Reading substitutions in a minibinder against a Streptomyces polyketide cyclase/dehydrase/lipid transport protein

Target sequence: MGTSRTPGAGESAADAHTYRMPMPRLTLTRDVSHGPLDGAWWPRCDALELELPSLVAALEPDLDAEVRVTVDPAEWPGAPHAVMAPGRAITVEPAGPGGEAHVITLDCDTVGRWVLLVVPPEESAGTAARLLAAVDDPENRLTAARMLALARTARLGGMAGERE

Starting binder sequence: METLEFRINNYLIRITKDDEDDDEFLLEYFDDDGGVDVQVVSKSVYEKFKRIVKDAEYDPNKKVKVYDEPYNQ

Structure prediction before any mutation:
Amino acid sequence: MGTSRTPGAGESAADAHTYRMPMPRLTLTRDVSHGPLDGAWWPRCDALELELPSLVAALEPDLDAEVRVTVDPAEWPGAPHAVMAPGRAITVEPAGPGGEAHVITLDCDTVGRWVLLVVPPEESAGTAARLLAAVDDPENRLTAARMLALARTARLGGMAGERE
Amino acid sequence: METLEFRINNYLIRITKDDEDDDEFLLEYFDDDGGVDVQVVSKSVYEKFKRIVKDAEYDPNKKVKVYDEPYNQ
Repeated sequence: MGTSRTPGAGESAADAHTYRMPMPRLTLTRDVSHGPLDGAWWPRCDALELELPSLVAALEPDLDAEVRVTVDPAEWPGAPHAVMAPGRAITVEPAGPGGEAHVITLDCDTVGRWVLLVVPPEESAGTAARLLAAVDDPENRLTAARMLALARTARLGGMAGERE
Repeated sequence: METLEFRINNYLIRITKDDEDDDEFLLEYFDDDGGVDVQVVSKSVYEKFKRIVKDAEYDPNKKVKVYDEPYNQ
């Protein structure tokens, strides 16, 4: 059995070139944080069709639940109005002009609303690691935009509260 | 035609070029019961998928590359 998995035979249709998508790079802190963010997510590319299925599966595993997603259209060029995922369709809407930059909002029927900082896919691993760690601080009240600015100058750790 | 498949949470995902339009690709999700959910995606999305796979050092002429154990908490 190992780490290998084979889909069902025949029409679930294994092909010679089958890949397993890696898990989303994600920190969730909703029940702990008192700020505007419920976590942070570091996608691998800017295509929602490729990124949302794994993110949604991690957040709302109940396939009968509906998921509606609001995105910053500047970060997701060509974003579709819906993304198909295993066993469901995910509705996608652009944030309006007053919407918060650098976030993705997921409204999940069963588990409620998640507001996540979107770490740009091209961000360095060091900056991304700081962002994913800093959002988990229960004293964090920073906006997504402020966190990104501070992480890029290596100041984000100093705002975690433990060292103040 | 290049067909790339991968798996998310027990689902197999396949991307296939549409024979009639260079800019249309099919993103297909297969569950364990043989059900299929399909989305039409652009060539740009397909090229981004190929880059993600290549960065994982995948050889497209070989069988499935199985990634690490899934759990992150």

The site on the target comprises a helix (Glu49 to Ala57), a strand (Ala82 to Ala85) and loops that include Arg5, Thr18 to Met21, Arg44 to Ala47, Pro86 and Gly87. All structures and binding effects here are computed, not measured. Every substitution is in the binder, and each mutant is built on and compared with the running best, initially the starting design.

Q: What follows from leucine 12 to alanine and arginine 14 to leucine in strand 2, with glutamine 39 to phenylalanine in strand 4?

A: The modelled interface deteriorates. No reliable pose emerges. Leu12 had packed on target Thr18, Arg14 had no stable contact, and Gln39 had hydrogen-bonded to the backbone of target Ala82 and Met84, which a phenylalanine side chain cannot do.

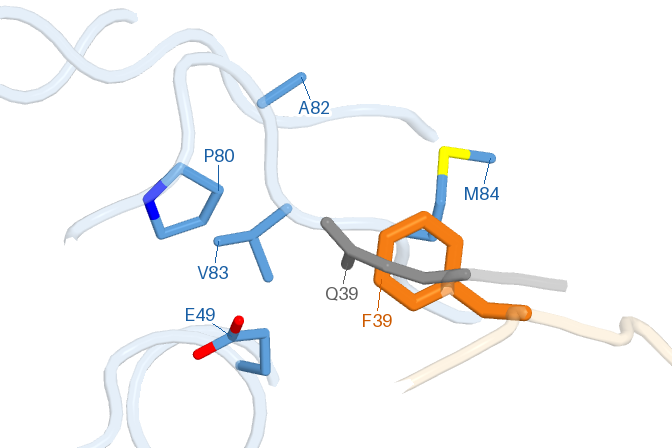
Glutamine 39 to phenylalanine near target Ala82, Val83 and Met84, with the old side chain gray, the new one orange and target residues blue. Here and below, any dashes link polar atoms that lie close in one sampled model; a bond that most other predictions lack is treated as absent in the text.

Q: How do arginine 7 to glutamate and isoleucine 8 to phenylalanine, both in strand 1, fare?

A: The modelled interface improves, making this mutant the running best. Glu7 keeps the backbone hydrogen bonds to target Tyr19 and Met21 while removing a positive charge beside target Arg20. Phe8 retains packing on target Met21 and Ser54 and also reaches Pro53. Either substitution may help, although binder Glu5 loses its hydrogen bonds as the pose shifts.

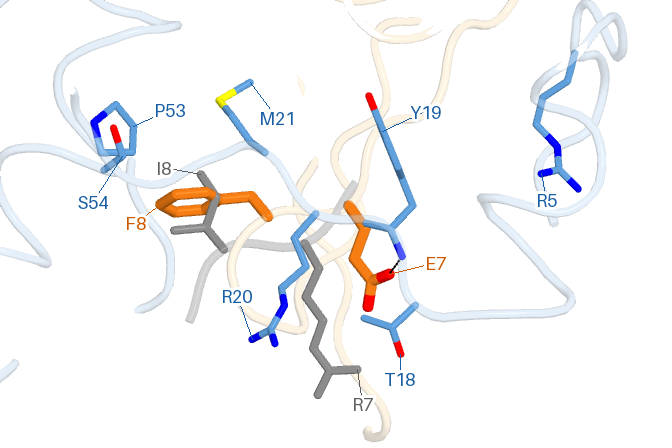
Arginine 7 to glutamate and isoleucine 8 to phenylalanine, with target Tyr19, Arg20, Met21, Pro53 and Ser54.

Q: What about phenylalanine 6 to tyrosine in strand 1, with asparagine 10 to aspartate and tyrosine 71 to phenylalanine in loops?

A: Expected affinity is essentially unchanged, and the running best stands. Tyr6 still packs on target Tyr19 and Met21, though no longer on Arg20. Position 10 gives up only a glancing contact with that arginine, and position 71 has no steady contact either way.

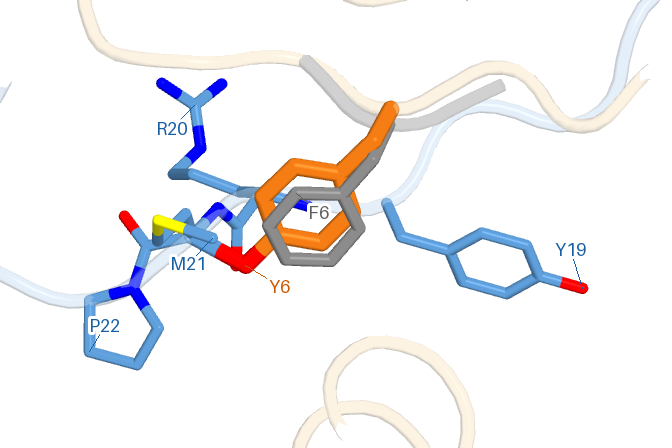
Phenylalanine 6 to tyrosine beside target Tyr19, Arg20 and Met21.

Q: What does phenylalanine 49 to glutamine do in the helix?

A: It is expected to enhance affinity greatly, and becomes the running best. Both side chains pack on target Leu50, but the pose shifts and binder Glu7 gains contact with target Thr18. A slimmer, polar side chain may let the helix settle better, though the contacts hardly explain so large a gain.

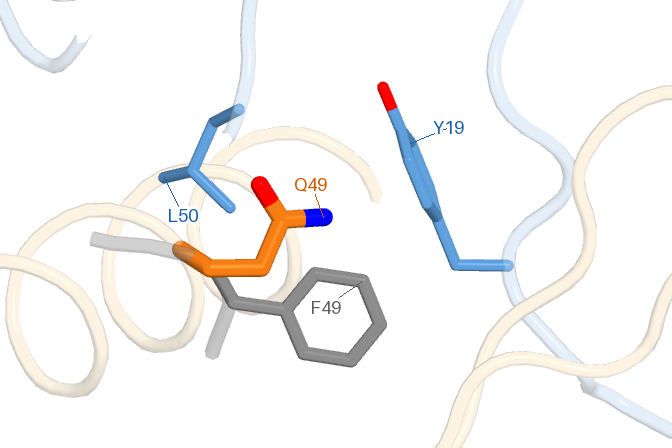
Phenylalanine 49 to glutamine with target Tyr19 and Leu50.

Q: What comes of aspartate 37 to tyrosine in strand 4, glutamine 49 to methionine in the helix and tyrosine 67 to phenylalanine in a loop?

A: The modelled interface deteriorates sharply. Tyr37 still packs on target Met84 but lacks the aspartate's hydrogen bond to the backbone of target Gly87. Met49 keeps contact with target Leu50, while position 67 loses target Arg25. The blame cannot be divided among them.

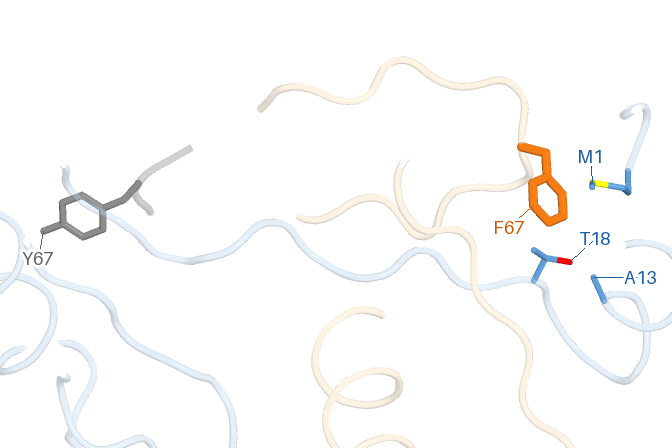
Tyrosine 67 to phenylalanine, with the old binder laid onto the new pose and target Met1, Ala13 and Thr18 drawn.

Q: How does phenylalanine 6 to tyrosine fare alongside tyrosine 29 to leucine in strand 3?

A: This pair is expected to reduce affinity greatly. Leu29 still packs on target Ala85 and Pro86 and adds Met84, but binder Glu7 loses a salt bridge to target Arg20, and binder Gln39 its bond to target Ala82. Since Tyr6 keeps its contacts and was tolerated earlier, losing the ring at 29 is the likelier cause.

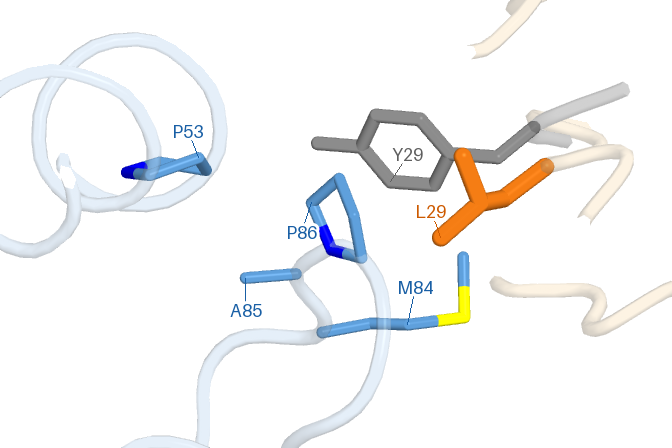
Tyrosine 29 to leucine beside target Met84, Ala85 and Pro86.

Q: What happens with glutamine 39 to tyrosine and glutamine 49 back to phenylalanine?

A: The modelled interface deteriorates badly. The binder has no dependable pose. This mutant undoes a favorable substitution beside target Leu50 and removes the amide that bonded to the backbone of target Ala82 and Met84, so both changes plausibly contribute.

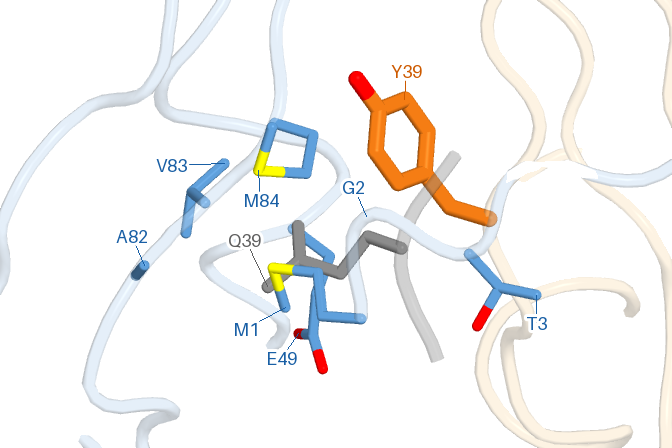
Glutamine 39 to tyrosine near target Ala82, Val83 and Met84.

Q: What of glutamate 5 to lysine in strand 1, with leucine 27 to phenylalanine and tyrosine 29 to tryptophan in strand 3?

A: Predicted affinity falls steeply. Lys5 gains a backbone bond with target Tyr19, Phe27 packs on target Leu50, and Trp29 trades target Ala85 for Met84. However, binder Asp37 loses its bond to target Gly87, and binder Gln39 leaves target Val83. The larger rings may displace the sheet.

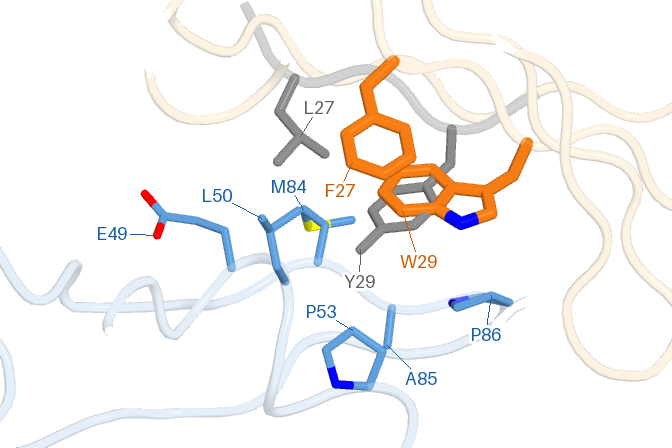
Tyrosine 29 to tryptophan and leucine 27 to phenylalanine, with target Leu50, Met84, Ala85 and Pro86.

Q: How do leucine 27 to glutamate and, in the helix, lysine 48 to glutamate turn out?

A: A large drop in affinity is expected. The model yields no trustworthy pose. Lys48 had formed a salt bridge with target Asp46, and Leu27 had grazed target Glu49 and Leu50. Both new carboxylates would therefore lie near acidic residues, suggesting repulsion.

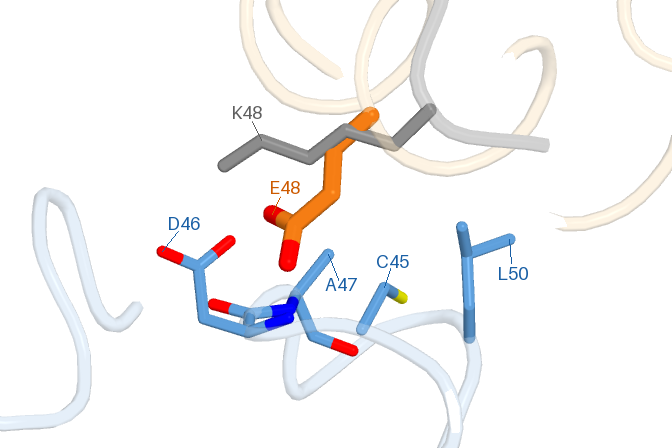
Lysine 48 to glutamate, with the mutant laid onto the earlier pose beside target Cys45 and Asp46.

Q: What results from valine 38 to serine in strand 4, with valine 66 to glutamate and tyrosine 67 to leucine in a loop?

A: The modelled interface improves, and this mutant is carried forward as the running best. Position 38 only brushes target Met84 before and after, 66 makes no steady contact, and 67 loses target Arg25. The benefit may be indirect: in the shifted pose, binder Tyr29 hydrogen-bonds to the backbone of target Met84.

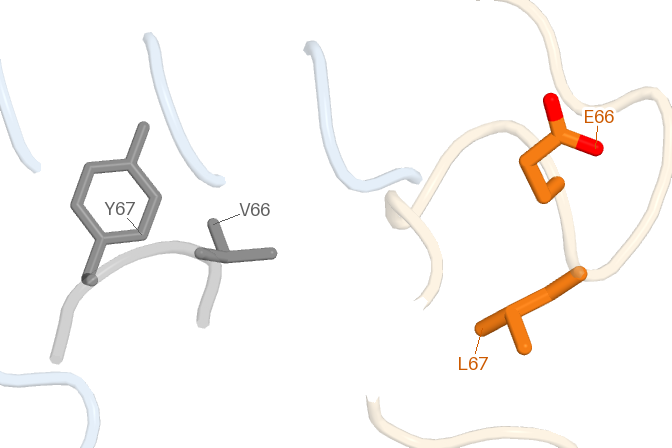
Tyrosine 67 to leucine and valine 66 to glutamate, with the old binder laid onto the new pose and no target residue close enough to draw.

Q: What about tyrosine 11 to tryptophan in strand 2, with lysine 48 to leucine?

A: The modelled interface deteriorates severely. Trp11 keeps contact with target Pro86 and Leu48 with target Cys45, but an uncharged leucine cannot sustain the salt bridge to target Asp46. Binder Gln39 also loses its bond to target Ala82. The missing charge is a plausible cause, though tryptophan's bulk may contribute.

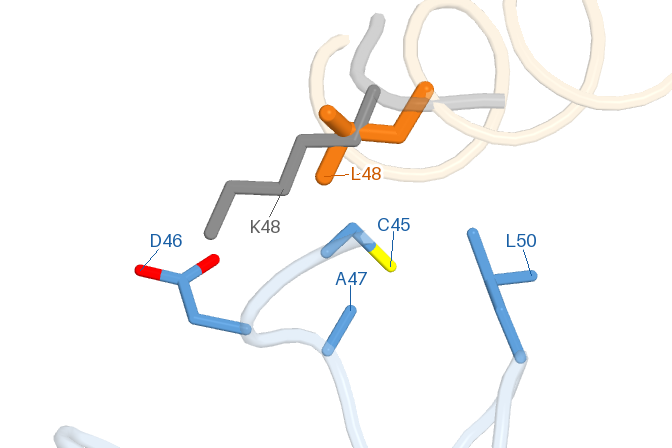
Lysine 48 to leucine beside target Cys45 and Asp46.

Q: What is the effect of lysine 63 to methionine in a loop?

A: Predicted affinity stays about level, so the running best is retained. Neither side chain steadily touches the target, which probably explains why the charge matters little.

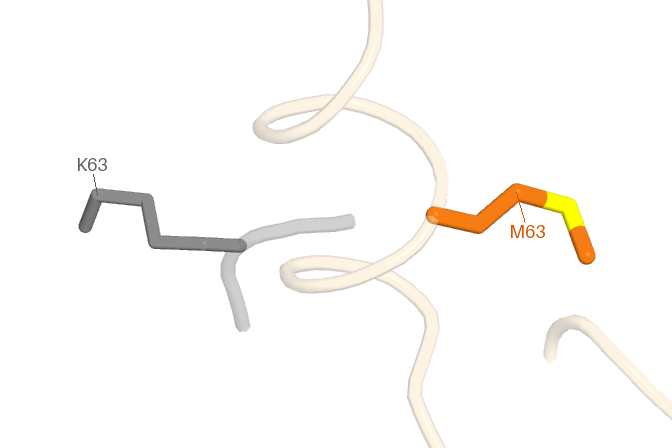
Lysine 63 to methionine, with the old binder laid onto the new pose and no target residue within drawing range.

Q: How does valine 53 to leucine fare in the helix?

A: It is expected to reduce affinity greatly. Leucine still packs on target Tyr19, and the helix gains contact with target Pro22. Yet binder Asn9 loses its backbone bond to target Arg20, and binder Gln39 loses target Ala82 and Val83. The longer side chain may push the binder out of position.

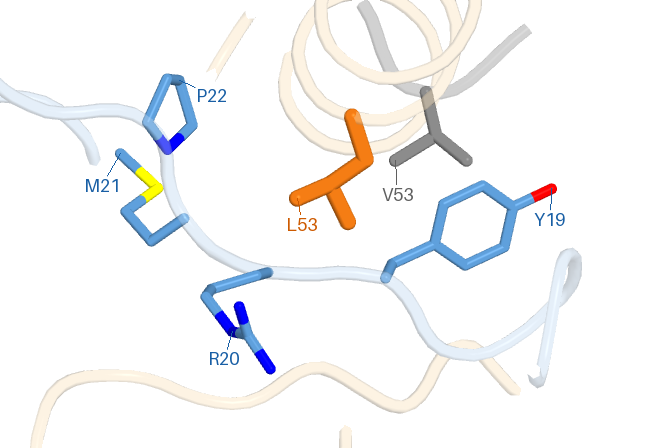
Valine 53 to leucine with target Tyr19, Arg20 and Pro22.

Q: What if phenylalanine 6 to tyrosine and asparagine 10 to aspartate come with proline 60 to isoleucine in a loop?

A: The modelled interface deteriorates. Tyr6 keeps target Tyr19 and Met21, and neither loop position makes steady contact, but binder Asn9 and Gln39 lose their bonds to target Arg20 and Ala82. The first two substitutions were tolerated in an earlier design, so losing proline's rigidity may matter, though this is not isolated.

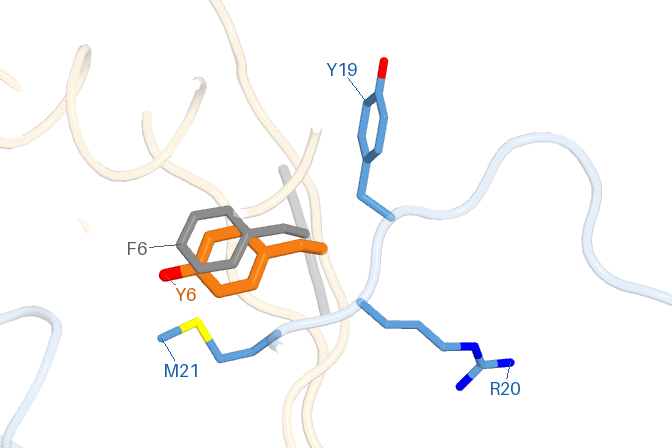
Phenylalanine 6 to tyrosine with target Tyr19, Arg20 and Met21.

Q: What follows from glutamate 5 to leucine, with isoleucine 52 to lysine in the helix?

A: Expected affinity drops sharply. No pose is predicted with confidence. Glu5 had no stable contact, whereas Ile52 had packed on target Tyr19, Arg44 and Cys45. Lysine would replace that hydrophobic packing with a positive charge near an arginine, making it the stronger suspect.

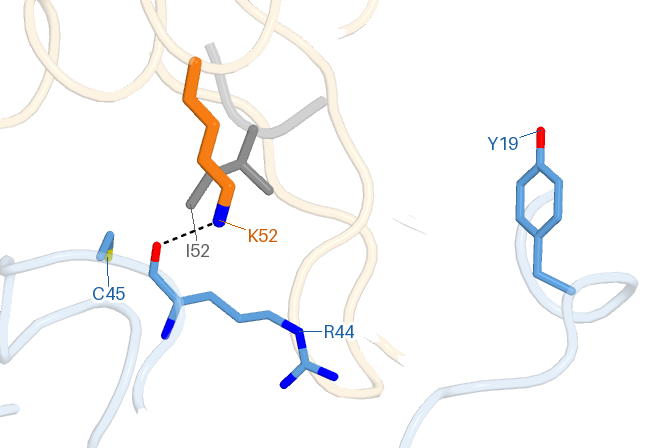
Isoleucine 52 to lysine among target Tyr19, Arg44 and Cys45.

Q: How do glutamate 7 to phenylalanine and valine 53 to tryptophan perform?

A: Together they are expected to reduce affinity. Phe7 preserves the backbone bonds and packing but forfeits the salt bridge to target Arg20. Trp53 still rests on target Tyr19. Although far bulkier than leucine, it accompanies a smaller loss, so size alone cannot explain position 53.

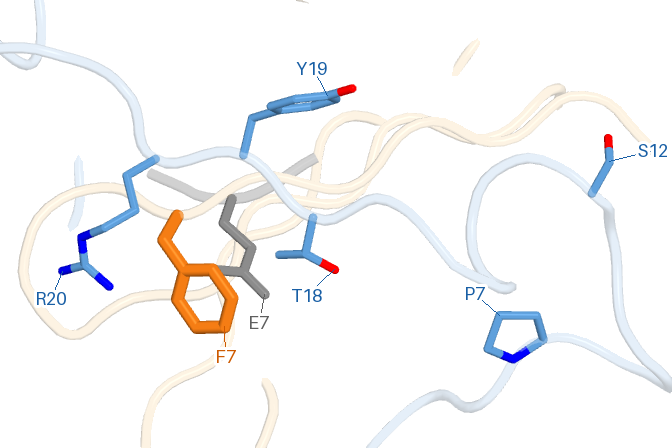
Glutamate 7 to phenylalanine beside target Thr18, Tyr19 and Arg20.

Q: What does phenylalanine 30 to serine do in strand 3?

A: The modelled interface deteriorates greatly. The ring had packed on target Arg5, and serine makes no steady contact. Binder Gln39 also loses target Ala82 and Val83, suggesting that the ring helps position the whole sheet.

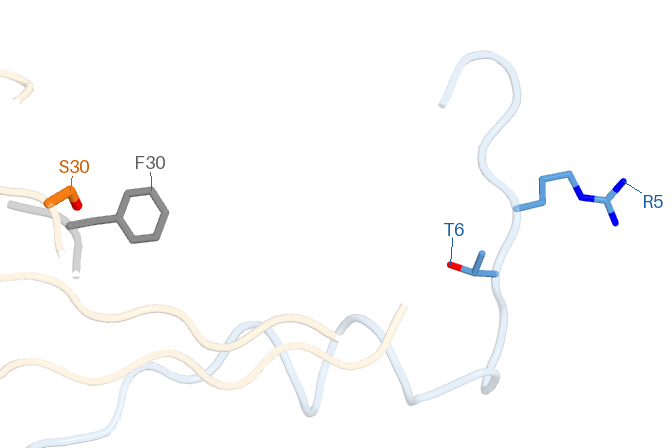
Phenylalanine 30 to serine near target Arg5 and Thr6.

Q: What comes of lysine 48 to arginine, with glycine 34 to alanine and tyrosine 71 to lysine in loops?

A: The modelled interface is about as good as before, and the running best stays. Arg48, also positive, preserves both the salt bridge to target Asp46 and the packing on target Cys45. Neither loop position makes steady contact, and binder Ile52 loses target Arg44 at little apparent cost.

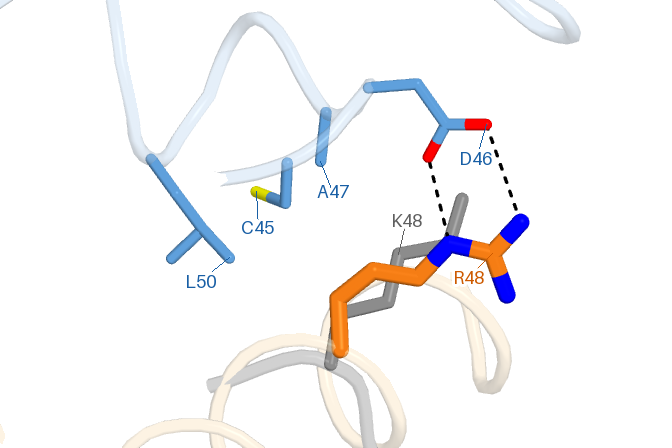
Lysine 48 to arginine beside target Cys45 and Asp46.

The best design overall carries Glu7, Phe8, Ser38, Gln49, Glu66 and Leu67. Its interface is confidently modelled, and its predicted affinity is far better than the starting design's.

Final binder sequence: METLEFEFNNYLIRITKDDEDDDEFLLEYFDDDGGVDSQVVSKSVYEKQKRIVKDAEYDPNKKVKELDEPYNQ

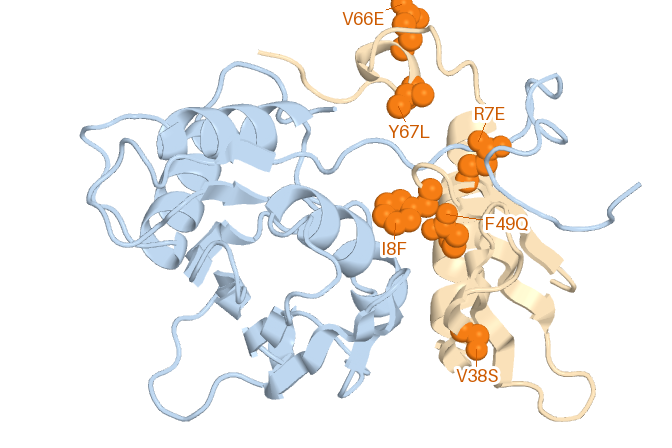
The final complex, with the target pale blue, the binder pale orange and side chains that differ from the start as orange spheres.

Along target Thr18 to Met21, the predictions favor backbone pairing with binder strand 1, an acidic residue at 7 facing target Arg20, and aromatic rings at 6 and 8. Against target Ala82 to Gly87, they favor binder Tyr29, Asp37 and Gln39, which combine packing with hydrogen bonds to the target backbone; Gln39 repeatedly loses its hold in poorer mutants. Binder Tyr11 rests on target Pro86, and binder Phe30 supplies a ring for target Arg5.

In the binder's helix, the predictions favor a positive charge at 48 for target Asp46, glutamine at 49 against target Leu50, and isoleucine at 52 and valine at 53 against target Tyr19. The clearest things to avoid, each tested alone, are phenylalanine at 49, leucine at 53 and serine at 30. Evidence from combined substitutions also argues against rings at 37 or 39, replacing Tyr29, acidic residues at 27 or 48, and lysine at 52.